# Tuning a nanobody against a pyrimidine dimer DNA glycosylase

Target, a pyrimidine dimer DNA glycosylase from Bacillota: MRLWHQDIIELLPRQQLLGQHRECCALRGNGWGRKHETVDYVFRYSPYRLFAYHQLVMEEMMERGYRVSKEWLIAEYRGMKCPRYDTLNPVDLETPIYPEHNQDYLQECLWNLKAKGIDLPINKIK

Starting nanobody: QVQLVESGGGLVQPGGSLRLSCVDSRSILEDADQNWYRQAPGKERELVAALFVDDDTKYADSVKGRFTISRDNAKNTVYLQMRDLKPEDTAVYYCNLEDVITGKPLPWGQGTQVTVSS

This is the structural model for those sequences.
Amino acid sequence: MRLWHQDIIELLPRQQLLGQHRECCALRGNGWGRKHETVDYVFRYSPYRLFAYHQLVMEEMMERGYRVSKEWLIAEYRGMKCPRYDTLNPVDLETPIYPEHNQDYLQECLWNLKAKGIDLPINKIK
Amino acid sequence: QVQLVESGGGLVQPGGSLRLSCVDSRSILEDADQNWYRQAPGKERELVAALFVDDDTKYADSVKGRFTISRDNAKNTVYLQMRDLKPEDTAVYYCNLEDVITGKPLPWGQGTQVTVSS
Repeated sequence: MRLWHQDIIELLPRQQLLGQHRECCALRGNGWGRKHETVDYVFRYSPYRLFAYHQLVMEEMMERGYRVSKEWLIAEYRGMKCPRYDTLNPVDLETPIYPEHNQDYLQECLWNLKAKGIDLPINKIK
Repeated sequence: QVQLVESGGGLVQPGGSLRLSCVDSRSILEDADQNWYRQAPGKERELVAALFVDDDTKYADSVKGRFTISRDNAKNTVYLQMRDLKPEDTAVYYCNLEDVITGKPLPWGQGTQVTVSS
């Protein structure tokens, strides 16, 4: 389980993009706050940042012609099995949304994908 | 009608092996997470194994190293290979698909009985 670096979301192969959507859905719902070394930093920020990251994923999915469930576009929504937030206040977003999505993390993501036989077009990042 | 058809169950001795199959009539495996659940009498249904759309997997602690989930997209089939079976594995086994795009699970099938007994 991981959040791919936000700058490579638009370049992910179909399986990794859909997998990222599934993991965002899980983290917004019952996965929130569960100990996971690779995503522990996510829980130290407002859940609104996770929603903002998930929007990048869903925007790319919709650009590719997928029909994303409209409920996930609502910041308070946490899936059918998890009660919605009563209110989820927007926060000022940084660039990147998570400061952990730095250049070292980008290289880690690229190496992880390469180990899976996936070579992203590096010259198109950004 | 949506139909998931489980098969491959049966009676087996402790230490034996079985391979369960689940056939999806709608051919949506590429967009879905695939799961195997089991339910023993008087117990709640529990997740046994998951094969995610990105090929990552998850197993219940009680079956790690003994069970393997896999799929064959050409046959619209999900498998659960069970090895070193134990009496506590006795249950009705159900497969389930969850569409990753919509998040909607499909209806449960009838399941297949696995009985481990000497």

The site centers on the target's helical stretch from R14 to C25, with nearby loop residues such as Y66. Numbering runs sequentially along each chain, not by an antibody scheme.

All structures and binding effects here come from computed models, not measurements. Each step mutates the template, meaning the best nanobody so far, and is judged against it.

## CDR2 and the target helix

Binder D54 rests against target G19, close to the like-charged target E23. Does D54->E damage binding?

Prediction: It does; binding suffers. E54 has no reliable placement, so contacts cannot explain the loss. The starting design remains the template.

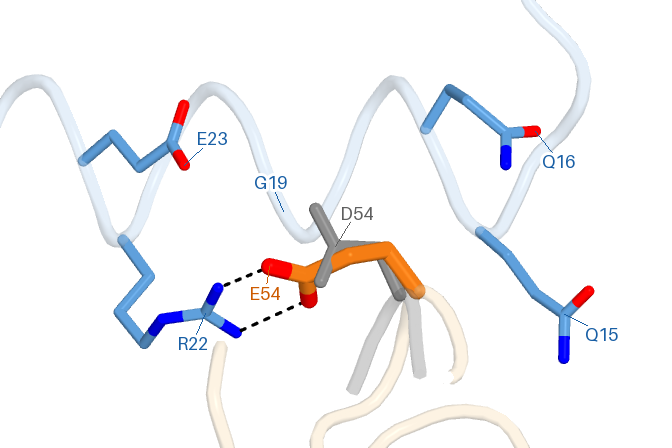
D54->E near target G19, R22 and E23, with the old side chain gray, the new one orange and target residues blue. These views use one predicted model apiece and draw its polar contacts as dashes; the description keeps to bonds found in a majority of the models.

Binder F52 packs against target R22. How does binding shift, if at all, with F52->L?

Prediction: It shifts downward. The model finds no convincing fit, perhaps because leucine covers less of the arginine in this setting.

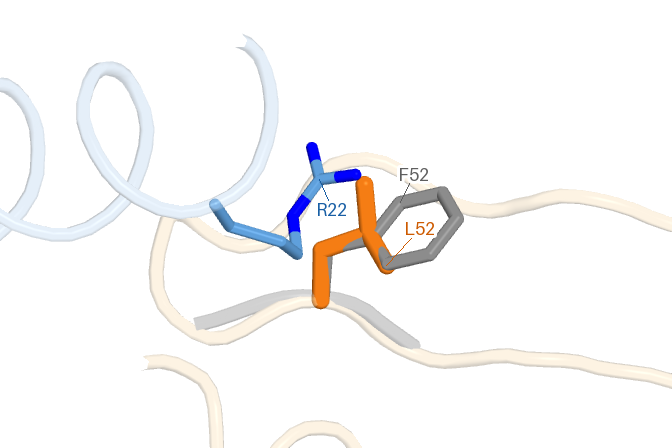
F52->L beside target R22, overlaid on the earlier design's pose.

Between those two positions, binder V53 touches target L18 and makes a backbone hydrogen bond to target Q15. What is the effect of F52->L/V53->I/D54->E on binding?

Prediction: Positive. L52 and I53 keep their predecessors' contacts, and E54 forms a salt bridge with target R22, though it stays near E23. Binder V100 loses touch with R22. Two of these mutations fail alone, so the gain seems to depend on context, and V53->I is never tested separately. All three enter the template.

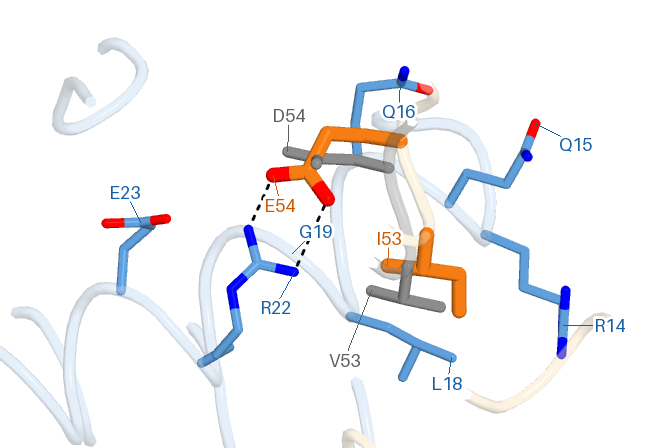
V53->I and D54->E near target Q15, L18, G19, R22 and E23.

Binder E54 now pairs with target R22. Would ordering E54->H give a better binder?

Prediction: No, a far worse one. No dependable pose emerges. A largely neutral histidine probably cannot replace the charge pairing.

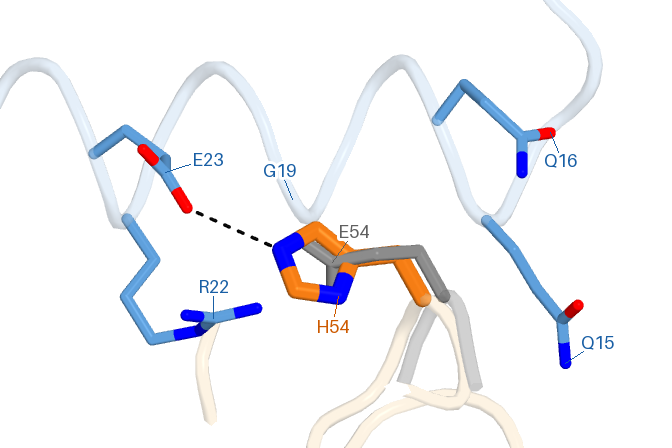
E54->H near target G19, R22 and E23.

## CDR1 and CDR2 around the target's arginines

Binder A32, in CDR1, makes no consistent contact with the target. Is A32->Y likely to strengthen binding?

Prediction: No, it probably weakens it greatly. The binding pose is uncertain and contacts offer no explanation, although so large a ring might distort the loop.

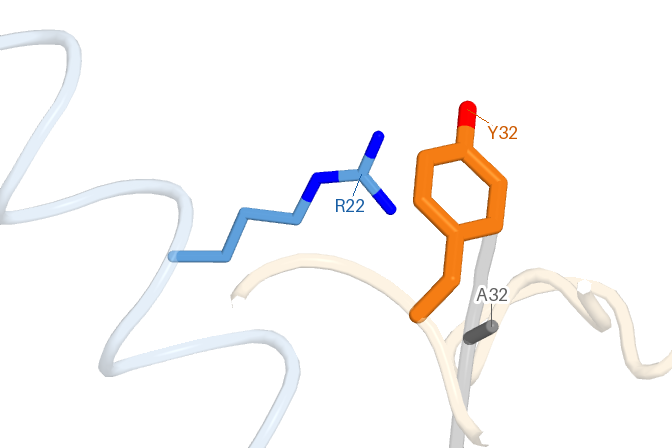
A32->Y with target R22.

Binder D33 packs against target R22 and forms a salt bridge with it. Is D33->E an improvement over the template?

Prediction: No, it is a big setback, with no trustworthy pose. The charge is unchanged, which suggests that aspartate's shorter reach matters.

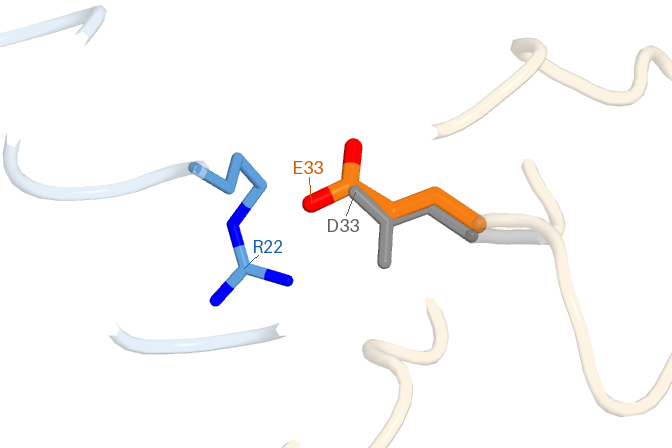
D33->E beside target R22, overlaid on the earlier design's pose.

Binder E30 makes a backbone hydrogen bond to target R14, while binder L52 and E54 meet target R22. Does E30->Q/L52->Q/E54->H damage binding?

Prediction: It does; binding suffers badly, and the complex is poorly defined. E54->H is very harmful alone, so this says little about either glutamine.

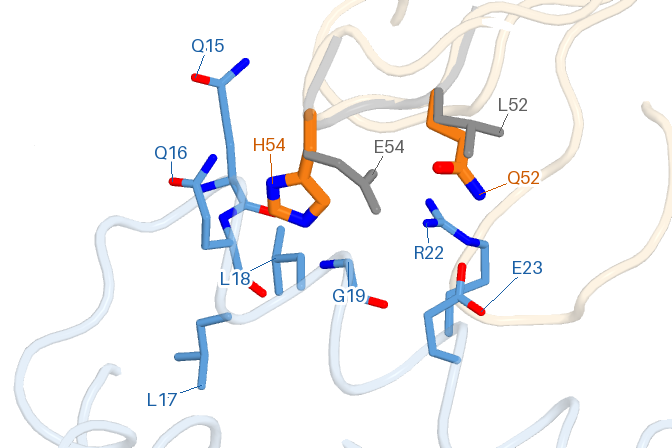
L52->Q and E54->H near target L18, G19, R22 and E23, overlaid on the earlier design's pose.

Binder E54 bridges to target R22. How does binding shift with E54->D, which restores the starting residue?

Prediction: It shifts sharply downward, leaving no clear pose. With L52 and I53 in place, the acid apparently needs glutamate's length, the reverse of the preference in the starting loop.

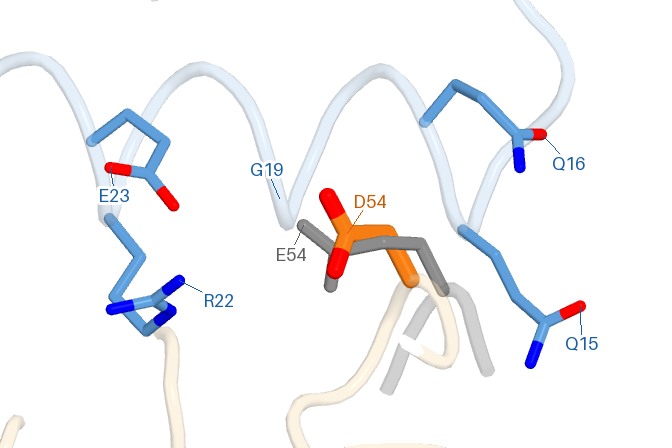
E54->D near target G19, R22 and E23.

Binder L52 and E54 contact target R22, and binder D56 now forms a salt bridge with target K116. What is the effect of L52->D/E54->D/D56->Y on binding?

Prediction: Strongly negative. The nanobody has no settled position. E54->D could account for that by itself, so the cost of the other mutations is unknown.

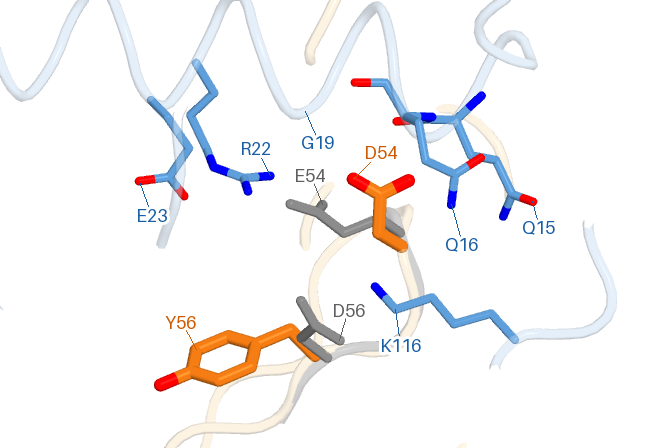
E54->D and D56->Y near target R22, E23 and K116, overlaid on the earlier design's pose.

Binder D31 forms a salt bridge with target R14. Would ordering D31->N give a better binder?

Prediction: Yes, a better one. N31 hydrogen-bonds to R14, and binder D55 regains the hydrogen bond to target Q15 that it makes in the starting design. A neutral amide may satisfy the arginine while easing repulsion among the nanobody's many nearby acids. N31 joins the template.

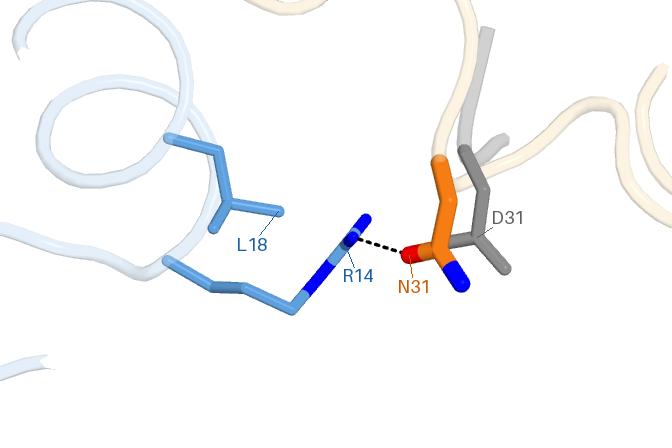
D31->N near target R14 and L18.

## The CDR loops around target L18 and R22

Binder D33 pairs with target R22, binder I53 meets target Q15 and L18, and binder I101 in CDR3 lies against target L18 and Y66. Is D33->N/I53->T/I101->V likely to strengthen binding?

Prediction: No, it probably weakens it severely. The model cannot place this variant with confidence. It removes a charge and trims two hydrophobic side chains, and this step cannot separate their effects.

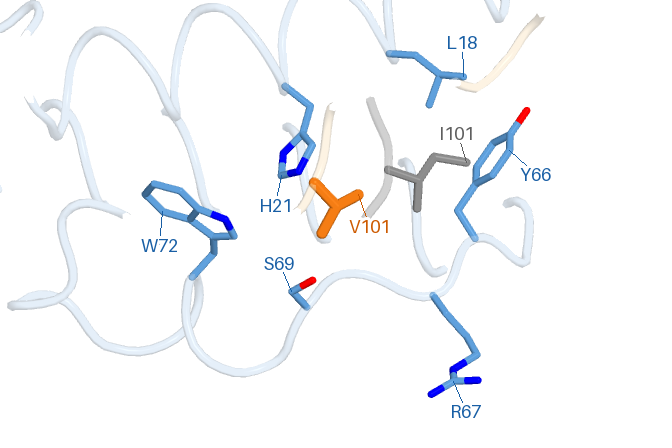
I101->V near target L18, H21, Y66 and W72, overlaid on the earlier design's pose.

Binder E54 touches target Q15 as well as pairing with target R22. Is E54->M an improvement over the template?

Prediction: No, it falls far behind and lacks a credible pose. Methionine has the length but no charge, so reach alone seems insufficient.

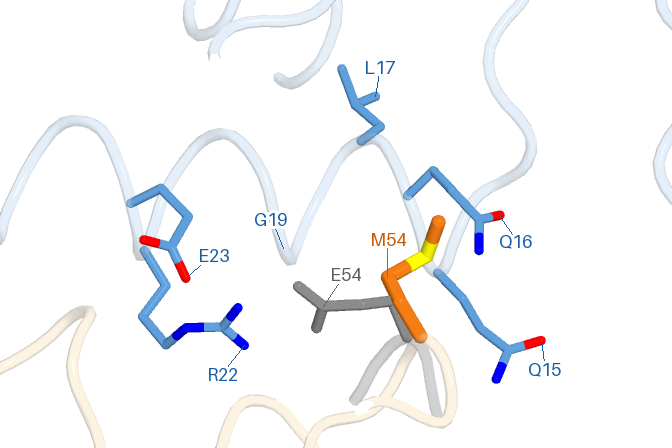
E54->M near target Q15, R22 and E23, overlaid on the earlier design's pose.

Binder E54 also sits near the acidic target E23 while bridging to target R22. Does E54->T damage binding?

Prediction: It does; binding suffers heavily. T54 packs against target G19 and E23, but the bridge to R22 is gone, as is the one between binder D56 and target K116. Those pairings apparently outweigh any relief from repulsion.

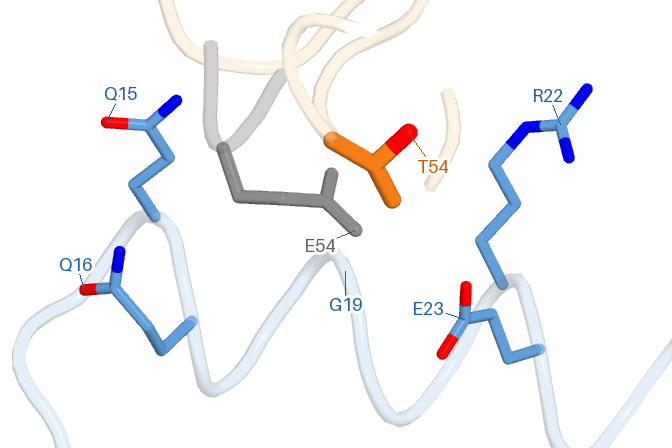
E54->T near target G19, R22 and E23.

Binder I101 leans on target L18 and Y66. How does binding shift with I101->V alone?

Prediction: It stays about the same. Valine keeps both contacts, so the extra carbon seems dispensable. This points to D33->N, I53->T or both as the trouble in the earlier combination. The template keeps I101.

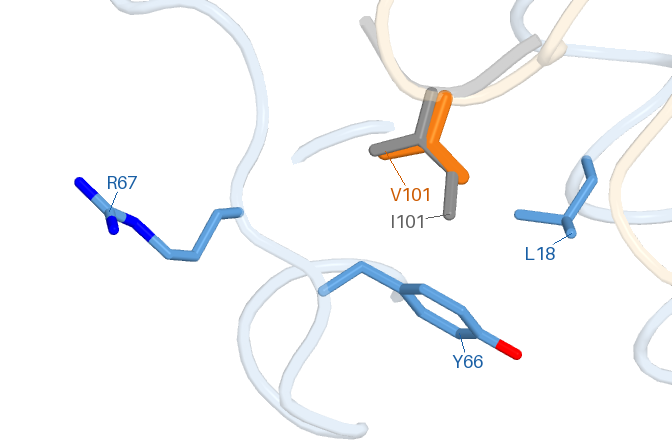
I101->V near target L18, Y66 and R67.

Binder G103, in CDR3, has no lasting contact with the target. What is the effect of G103->M on binding?

Prediction: Positive. M103 packs against target R22 and C25, and binder P105 gains contact with target M80. The flexible, nonpolar side chain probably covers surface that glycine leaves bare. M103 is carried forward.

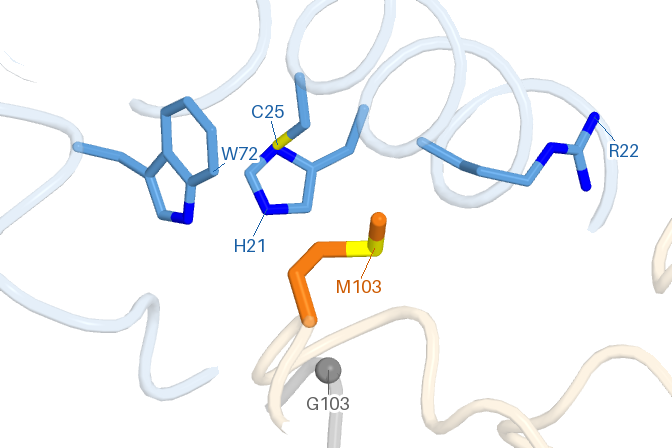
G103->M near target H21, R22, C25 and W72.

Binder D33 pairs with target R22, binder D55 hydrogen-bonds to target Q15, and binder P105 touches target M80. Would ordering D33->L/D55->E/P105->T give a better binder?

Prediction: No, a much worse one, with an unresolved pose. Losing the D33 salt bridge is a plausible cause, but none of these mutations is tested alone.

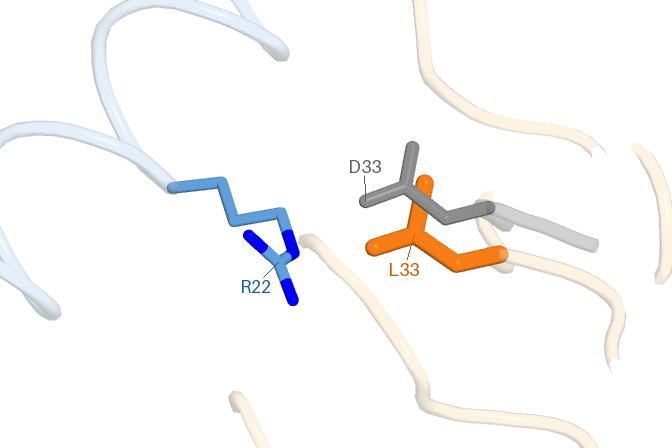
D33->L beside target R22.

Binder I101 still packs against target L18 and Y66. Is I101->Y likely to strengthen binding?

Prediction: No, it probably weakens it. Y101 keeps both contacts, touches target R67 and hydrogen-bonds to target R14, while binder E54 trades contact with target G19 for Q15. The added contacts do not explain the decline; the bulky ring may nudge the nanobody out of its preferred position. I101 stays.

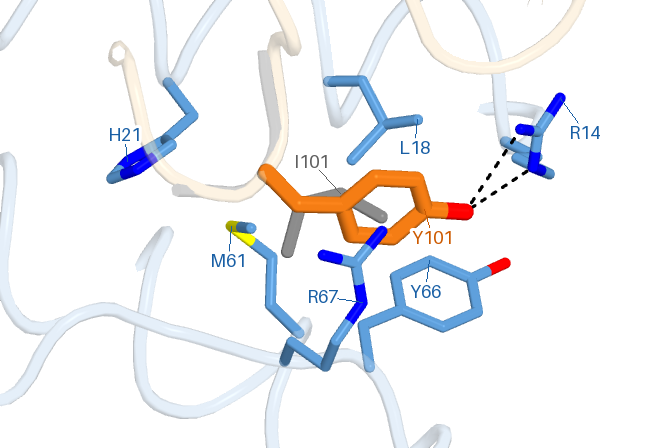
I101->Y near target R14, L18, Y66 and R67.

## What this target wants

The best design carries D31->N/F52->L/V53->I/D54->E/G103->M. It has a confidently modelled interface and is predicted to bind far better than the starting nanobody.

Final nanobody: QVQLVESGGGLVQPGGSLRLSCVDSRSILENADQNWYRQAPGKERELVAALLIEDDTKYADSVKGRFTISRDNAKNTVYLQMRDLKPEDTAVYYCNLEDVITMKPLPWGQGTQVTVSS

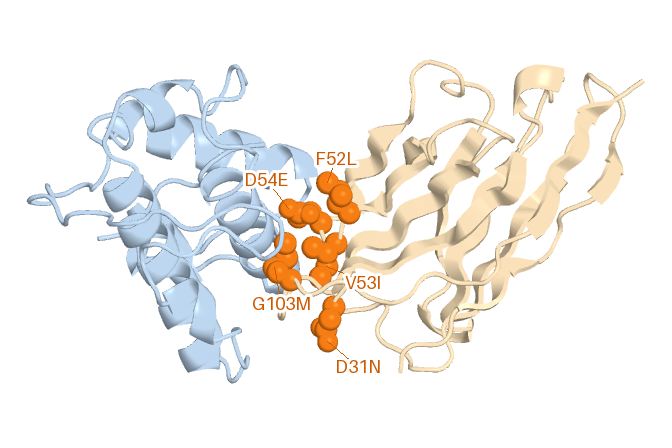
The final complex, with the target pale blue, the binder pale orange and side chains that differ from the start as orange spheres.

The predictions favor surrounding target R22 with both charge and nonpolar packing. Binder D33 and E54 supply the salt bridges, while L52, V100 and M103 lie against the arginine. Length matters: position 33 prefers the short acid, and position 54 prefers the long one once L52 and I53 are present.

Around target L18 and Y66, the models favor branched aliphatic side chains, with isoleucine at binder 53 and isoleucine or valine at 101. Methionine at 103 extends the packing to target C25, and binder P105 meets target M80.

Among the polar contacts, neutral N31 is preferred to aspartate opposite target R14. The final model also has binder D55 hydrogen-bonded to target Q15 and binder D56 paired with target K116. Backbone hydrogen bonds link binder E30, I53 and T102 to target R14, Q15 and S69, respectively.

The predictions argue against tyrosine at binder 32 or 101, against replacing D33 or E54 in this design, and against assuming that CDR2 mutations behave together as they do alone.